# Variants of a nanobody designed against a pyridoxamine 5'-phosphate oxidase domain protein

The starting design is a 122-residue nanobody (VHH) that lies against its target with CDR3, CDR2 and one face of its framework. The target is a pyridoxamine 5'-phosphate oxidase N-terminal domain-containing protein from Eubacteriales. Every structure and binding effect described here is computed, not measured.

Target sequence: MSKLIDFLNENKYGQIATIKNNKPVMRPFQFVFEKDGKFYFSTSNTKDVYRQLKESGVAGFAVLAKDLTWARLSGEIQFVDSLEVKEEALNNNEKARAFLKTADNPIYVLFYIHRGVASLHDRTGALIEEMEI

Starting design: QVQLQESGGGLVQPGGSLRLSCAASGFTFSDYAMSWVRQAPGEGREWVSAIQKDGETIYYADSVKGRFTIARDNVKNTLYLLMDSLKSDDTAVYYCARFSESESGWSGEIIWGQGTQVTVSS

In silico complex, binder last:
């Protein structure tokens, strides 16, 4: 099994970077799950991050654990319309489920990062694992 | 200090109507999408409706669609929820909410008002 996927499942909260007017913008963000080599995230279409993702089509995500092990993902994003996959994502996020109730909630947005690189590093910055995504 | 103050709740019979208001202060209201969220007894908070900052793009939960109307007045910094055809299932505390840009979970740094009680009693 992938150490990188295990790390992200154990350390879901990090920062996502997006582009606004050709400049980076960042905010706290939650990794949802990995499925079939795709790394999934969710948001509401009422937020600026959604507009930025829609306009630029790219994102980066980074997580630093307490022991200073860290991961990053970088690539293109793809929005997900499949209610089946959105339902599965809600099954992996109790707070989102309680708030949204259903996968067809009109503000609910699911996307993944792909066509890029994901990597896991130890506290010295040495590469532990890397994968094309 | 960011403040959201809801008003307009009360006791109403099924089929009745109420209008909720939310006065916003301490931030630039017109820069944010706004939401109504409710919490029924013994349950978690449930999103009800959202309106984008321009007042034109509006979303409703299926359970209230066709019965509730969200509106905003960016001059008066006020959010509204007009509730018609009320049912016992609508009994809840209703909160005006501004969502954080943070996605540290769906309950991240959401700015809430104090809430206003709506009770639909048959």
């Amino acid at each position: 099994m992938s150490k990188l996927i295990d790390f992200l499942n154990e350390n879901k909260y990090g920062q996502i970077a997006t582009i606004k007017n050709n400049k980076p913008v960042m905010r706290p963000f939650q990794f949802v799950f990995e499925k079939d080599g795709k790394f999934y995230f969710s948001t509401s279409n009422t937020k600026d991050v959604y507009r930025q993702l829609k306009e630029s089509g790219v994102a980066g995500f980074a997580v630093l654990a307490k022991d200073l092990t860290w991961a990053r993902l970088s690539g293109e994003i793809q929005f997900v319309d499949s209610l089946e996959v959105k339902e599965e994502a809600l099954n992996n996020n109790e707070k989102a489920r309680a708030f949204l109730k259903t996968a067809d909630n009109p503000i609910y947005v699911l996307f993944y990062i792909h066509r890029g690189v994901a990597s896991l590093h130890d506290r010295t910055g040495a590469l532990i694992e890397e994968m094309e995504i | 200090q960011v403040q959201l103050q809801e008003s307009g709740g009360g006791l109403v019979q099924p089929g009745g109507s109420l209008r909720l208001s939310c006065a916003a202060s301490g931030f630039t209201f017109s820069d944010y999408a706004m939401s109504w969220v409710r919490q029924a007894p013994g349950e978690g908070r449930e999103w009800v409706s959202a309106i984008q900052k321009d007042g034109e793009t509006i979303y409703y939960a299926d359970s209230v669609k066709g019965r509730f109307t969200i509106a905003r007045d960016n001059v008066k910094n006020t959010l509204y929820l007009l509730m018609d055809s009320l049912k016992s299932d609508d009994t809840a505390v209703y909160y005006c909410a501004r969502f954080s840009e943070s996605e540290s979970g769906w309950s991240g740094e959401i700015i809430w008002g104090q809430g206003t009680q709506v009770t639909v009693s048959s």

Numbering is sequential along each chain rather than by an antibody scheme. Residues belong to the binder unless marked as the target's.

In the framework, V37 and W47 rest on target F99, and W47 also covers target N105, P106 and I107. In CDR2, Q52 and Y59 hold the target loop at N45 and T46. CDR3 places its own F99 against target K47, E101 beside target D48, and E103 in a salt bridge with target K47. W106 lies between a target strand (S42 to S44) and a target helix (A96, F99, L100). This design is the first baseline, the best design so far, from which each mutant is made.

## 1. S100→Y + E101→R + G105→E

The predicted affinity of S100→Y + E101→R + G105→E comes out far behind that of the baseline. In the baseline's CDR3, the S100 backbone hydrogen-bonds to target K47, E101 bonds to the backbone of target D48, and G105 grazes target Q30. The mutant cannot be placed reliably, so its contacts are unknown. Three larger side chains, one with reversed charge, may be more than the loop can accommodate.

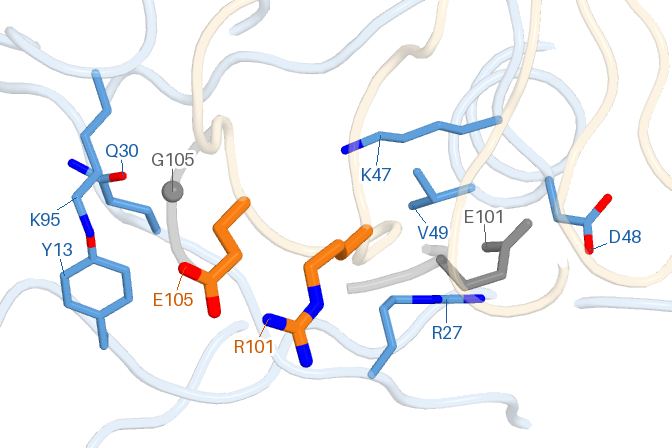
G105→E and E101→R, with old side chains in gray, new ones in orange, and target residues including Q30, K47 and D48 in blue. Only one of the repeated predictions is pictured each time, with dashes for its possible hydrogen bonds; the text goes by what most predictions agree on, which may be fewer bonds.

## 2. K53→D + S102→I

Relative to the baseline, K53→D + S102→I is predicted to favor complex formation. K53 in CDR2 forms a salt bridge with target D48 but sits near the like charge of target R51. D53 gives up the bridge and only brushes that arginine. In CDR3, I102 keeps the contact with target P28 and adds a backbone hydrogen bond to target K47, while Y59 leaves target T46. Relief of charge repulsion and the added bond may both contribute. This mutant becomes the baseline.

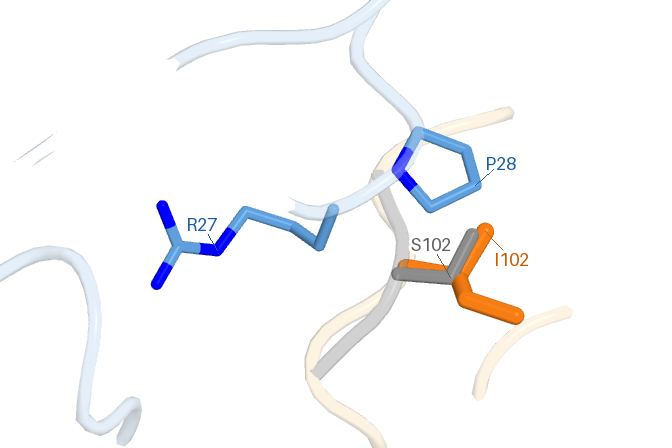
S102→I beside target R27 and P28.

## 3. F99→Y + E101→V

Next to the baseline, F99→Y + E101→V is expected to bind far worse. The baseline's F99 lies against target S44, K47, F99 and I107, and E101 hydrogen-bonds to the target backbone at D48 and V49. No dependable pose emerges for the mutant. Valine cannot make those bonds, and the tyrosine hydroxyl may fit poorly, so either change could be responsible.

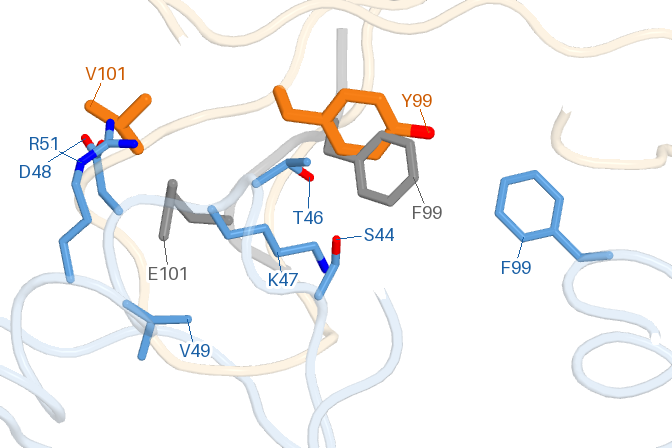
F99→Y and E101→V laid onto the baseline pose, near target S44, K47, D48 and V49.

## 4. S104→G + G105→S + W106→F

In computed affinity, S104→G + G105→S + W106→F falls behind the baseline. CDR3 positions 104 and 105, previously in marginal contact, gain hydrogen bonds to target P28, Q30, T43 and K47. F106 keeps most of the tryptophan's neighbors but trades target F99 for target S42. Elsewhere, Q52 and S107 gain contacts and I102 loses target P28. With so much gained, the contacts do not explain the decline.

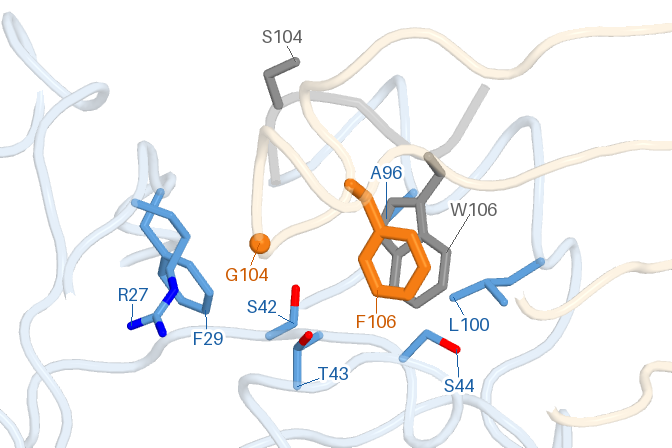
W106→F and S104→G among target F29, S42, T43, A96 and L100.

## 5. F99→I + I102→S

F99→I + I102→S is predicted to leave complex formation about where the baseline has it. I99 keeps target K47 and gains target T46, but no longer reaches target S44, F99 or I107. S102 loses the backbone bond to target K47, and Y59 its hydrogen bond to target N45. Gains elsewhere, including a salt bridge from E101 to target R27, may offset these losses. The baseline stays as it is.

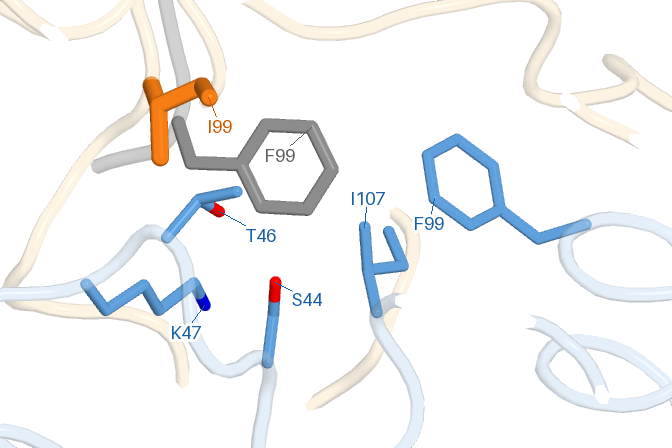
F99→I with target S44, T46, K47, F99 and I107.

## 6. Y59→A + S100→Y + E103→Y

As modelled, Y59→A + S100→Y + E103→Y binds far worse than the baseline. Before the changes, Y59 covers target N45, P106 and I107, S100 skims target K47, and E103 pairs with that lysine's charge. The mutant's placement is uncertain. Removing both an aromatic surface and a salt bridge is a plausible cause, and bulk at position 100 may add to it.

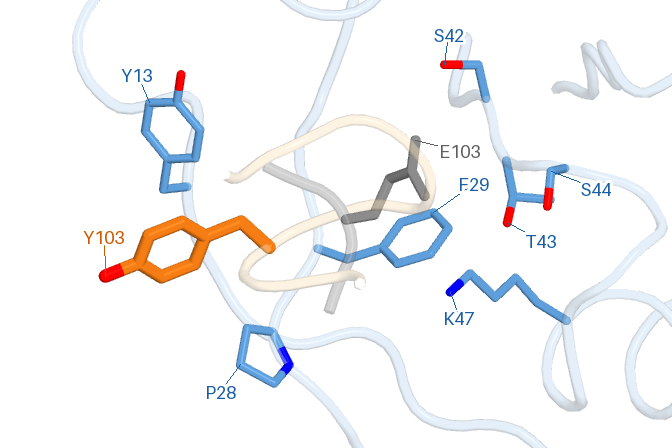
E103→Y near target F29, S42, T43 and K47.

## 7. F99→L + E101→G

The predicted affinity of F99→L + E101→G trails the baseline by a wide margin. Leucine keeps position 99 hydrophobic but presents a different shape to target K47 and I107. Glycine removes the carboxylate that bonds to the backbone of target D48 and V49, and it may loosen CDR3. Without a trustworthy pose, these explanations remain inferences.

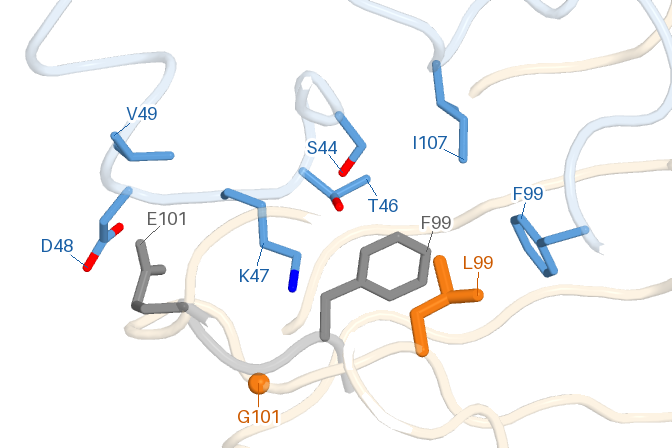
F99→L and E101→G near target K47, D48, V49 and I107.

## 8. Q52→L + F99→L + E101→V

Relative to the baseline, Q52→L + F99→L + E101→V is computed to strongly disfavor complex formation. Q52 in CDR2 hydrogen-bonds to target R51 and the backbone of target N45, which a leucine side chain cannot do. No reliable pose shows what replaces these bonds. The two CDR3 changes resemble those in mutants 3 and 7, so the result says little about L52 itself.

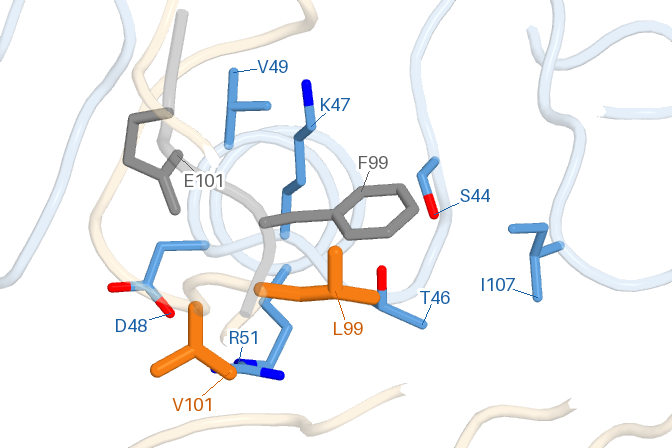
E101→V and F99→L laid onto the baseline pose, near target T46, K47, D48 and V49.

## 9. A33→Y + I102→M

A33→Y + I102→M is predicted to bind much more weakly than the baseline. The small A33 in CDR1 sits directly on target T46, and I102 rests on target P28. The mutant has no well-defined position on the target. A tyrosine may not fit where a methyl group already makes contact, although methionine's part cannot be separated out.

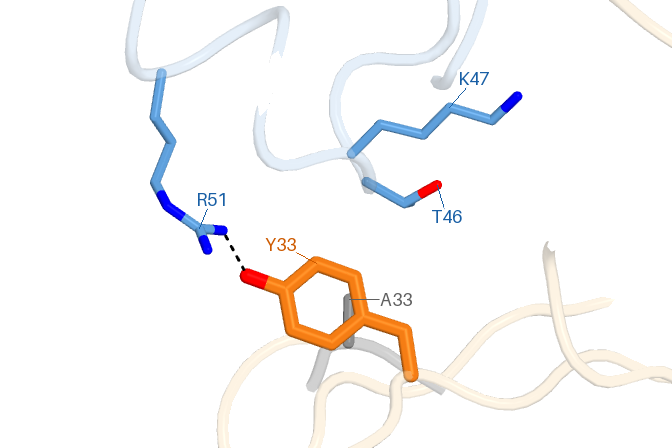
A33→Y beside target T46, K47 and R51.

## 10. Y59→W + F99→S + S100→G

The expected affinity of Y59→W + F99→S + S100→G comes out far below the baseline's. Tryptophan lacks the hydroxyl of Y59, which bonds to target N45, and serine removes the ring that lies against target K47, F99 and I107. Glycine adds flexibility next door. The new contacts cannot be assigned with confidence, but lost hydrophobic packing probably contributes.

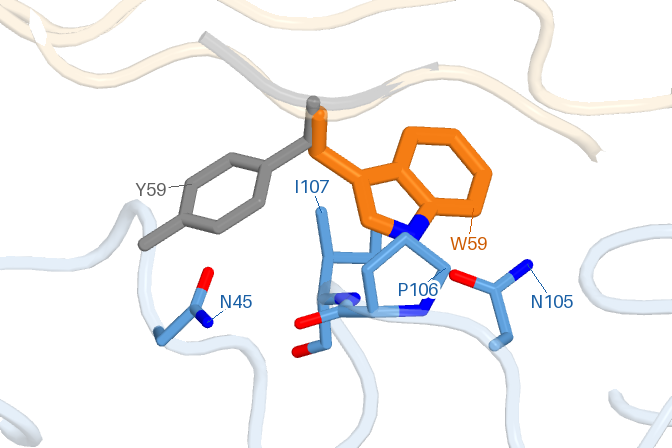
Y59→W laid onto the baseline pose, with target N45, N105, P106 and I107.

## 11. Q52→L + F99→I + I102→S

Relative to the baseline, Q52→L + F99→I + I102→S is predicted to favor complex formation. L52 exchanges glutamine's hydrogen bonds for packing against target T46. I99 and Y59 also settle on that threonine as A33 leaves it. S102 retains the backbone bond to target K47, and framework R45 gains one to target F99.

Mutant 5 carries the same changes except Q52→L and comes out about even, so the leucine accounts for the gain in this setting. It may complete a nonpolar patch around target T46, whose methyl group suits such neighbors. This mutant becomes the baseline, keeping D53 and returning position 102 to serine.

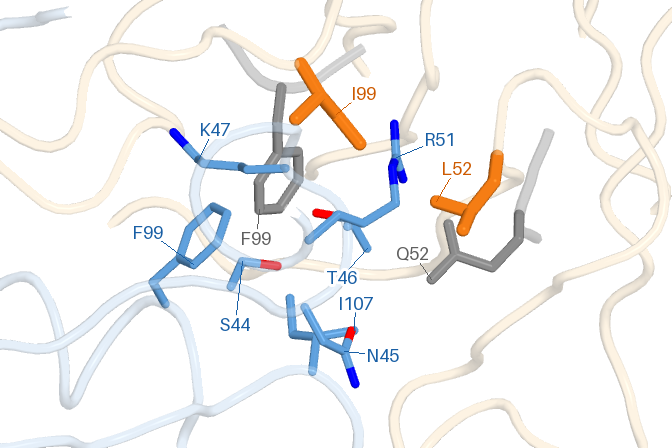
F99→I and Q52→L around target N45, T46, K47 and R51.

## 12. Y59→M + I99→T + S104→T

Next to the baseline, Y59→M + I99→T + S104→T is expected to bind far worse. M59 keeps target N45 and T46 but loses target P106 and I107, while T99 keeps target K47 and loses target T46. T104 adds contacts with target P28 and F29, and D53 forms a salt bridge with target R51. The lost packing appears to outweigh these gains.

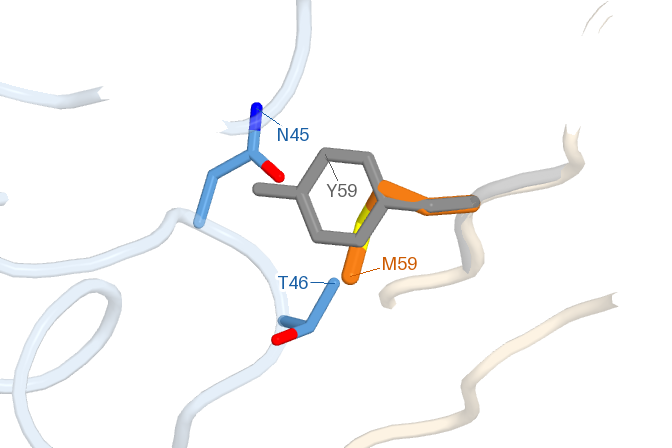
Y59→M beside target N45 and T46, with the baseline binder laid onto the mutant's pose.

## 13. I99→Y + E101→V + S107→N

In predicted affinity, I99→Y + E101→V + S107→N lands far behind the baseline. I99 sits against target T46 and K47, E101 forms a salt bridge with target R27, and S107 has no consistent partner. The mutant yields no credible pose. Mutant 3 also has Y99 and V101, which suggests that this pair matters more than the asparagine.

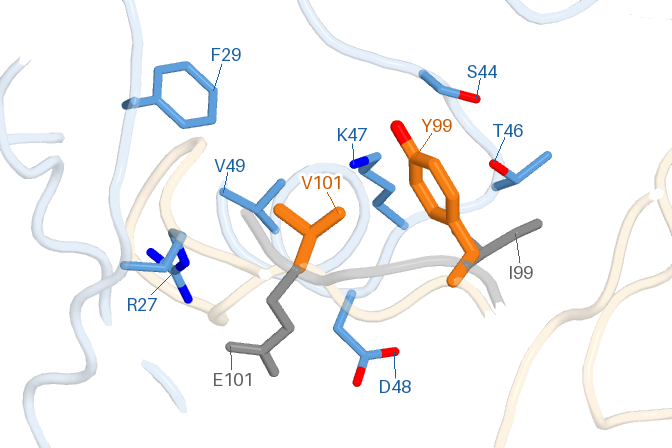
E101→V and I99→Y laid onto the baseline pose, near target R27, T46, K47 and D48.

## 14. E103→D + S104→M + W106→S

Relative to the baseline, E103→D + S104→M + W106→S is computed to leave complex formation roughly unaffected. S106 gives up the tryptophan's broad contact with the target's strand and helix, touching only target K95. D103 loses the salt bridge to target K47 but adds hydrogen bonds to target Q30 and T43. M104 keeps target Y13 and extends to target P28 and F29. These strand contacts may compensate for the missing ring. The changes are not carried forward.

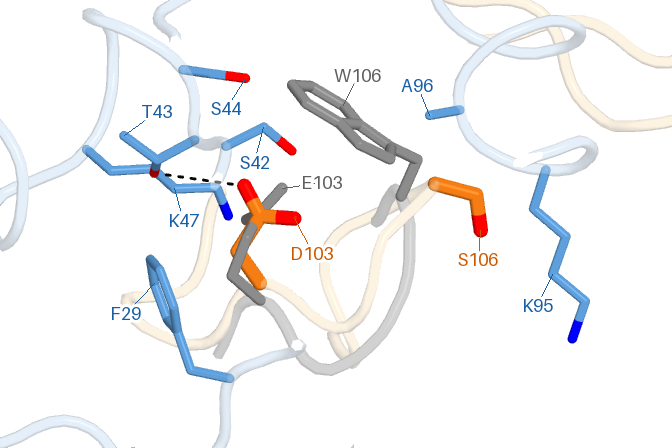
E103→D and W106→S with target F29, S42, T43, K47 and K95.

## 15. Y59→L + S104→Y + W106→Q

As modelled, Y59→L + S104→Y + W106→Q binds far less well than the baseline. L59 retains only target I107, losing target N45, T46 and P106. Q106 makes just glancing contact with target F99, while Y104 keeps target Y13 and adds target P28. Since mutant 14 tolerates the loss of W106, the drop may reflect the change at 59, weaker compensation within CDR3, or both.

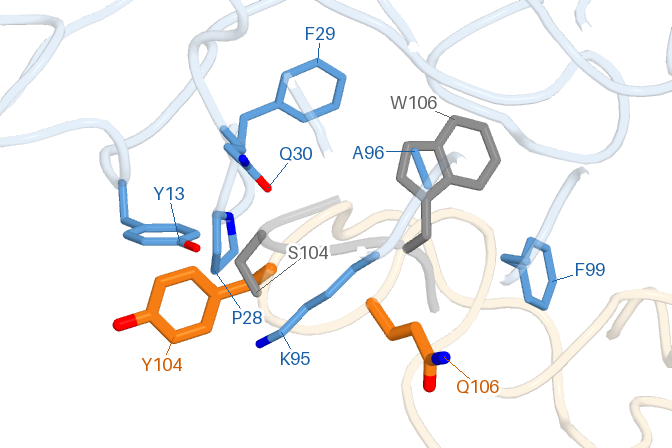
W106→Q and S104→Y near target Y13, P28, A96 and F99.

## 16. E101→L + S104→A

The computed affinity of E101→L + S104→A falls far short of the baseline's. L101 loses the salt bridge with target R27 and lies against target K47 and F99, while A104 moves from target Y13 to target P28. The nanobody shifts, separating framework V37 and R45 from target F99, and E46 from target K101. A few contacts form elsewhere, but the shift suggests that the glutamate helps hold the binder in register.

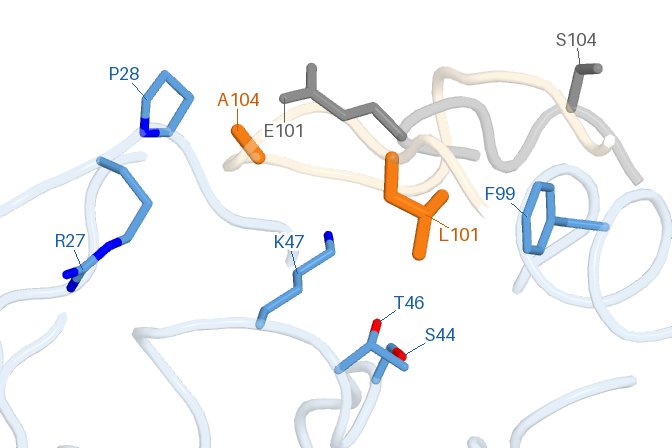
E101→L and S104→A near target R27, P28, K47 and F99, with the baseline binder laid onto the mutant's pose.

## 17. T57→V + I99→Y

Relative to the baseline, T57→V + I99→Y is predicted to strongly disfavor complex formation. Position 57 in CDR2 makes no stable target contact with either side chain. Y99 leaves target T46 and K47 for target I107, and the binder shifts, losing the same framework contacts as in mutant 16. The tyrosine is the likelier cause, although an indirect effect of V57 cannot be excluded.

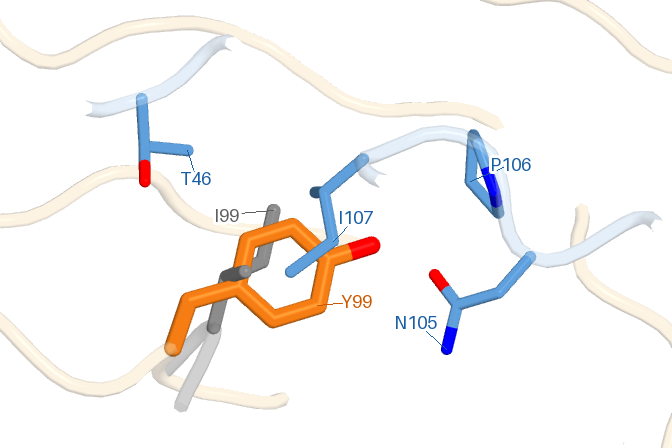
I99→Y near target T46, N105, P106 and I107, with the baseline binder laid onto the mutant's pose.

## The best design and what the target favors

Mutant 11 ranks highest and differs from the start by Q52→L + K53→D + F99→I. It is predicted to bind far better than the starting design, and its interface is modelled with moderate confidence.

Final design: QVQLQESGGGLVQPGGSLRLSCAASGFTFSDYAMSWVRQAPGEGREWVSAILDDGETIYYADSVKGRFTIARDNVKNTLYLLMDSLKSDDTAVYYCARISESESGWSGEIIWGQGTQVTVSS

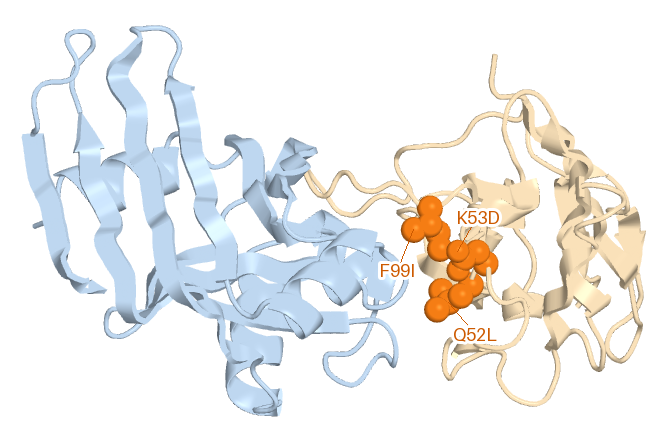
The whole final complex, with the target in pale blue, the binder in pale orange, and the side chains that differ from the start as orange spheres.

The predictions favor hydrophobic packing around target T46, supplied by L52, Y59 and I99. Tyrosine at 59 spans the target's N45 and P106 loops, whereas methionine and leucine each reach only one. Position 99 accepts isoleucine or phenylalanine. Aspartate is favored over lysine at 53, near target R51, though that change is never made alone. Framework V37, R45, E46 and W47 support the pose around target F99 and K101.

In CDR3, the predictions favor glutamate at 101, where it can reach target R27 or the backbone near target D48. Every mutant that replaces it ranks far lower. E103 and W106 supply a salt bridge and broad packing, but this stretch is more adaptable, since D103, M104 and S106 together do about as well.

The predictions argue against replacing Y59 or E101, against tyrosine, leucine or small polar residues at 99, and against tyrosine in place of the small residues at 33 and 100. Each of these cautions comes from combined changes, and those at 59, 99 and 101 have the most support.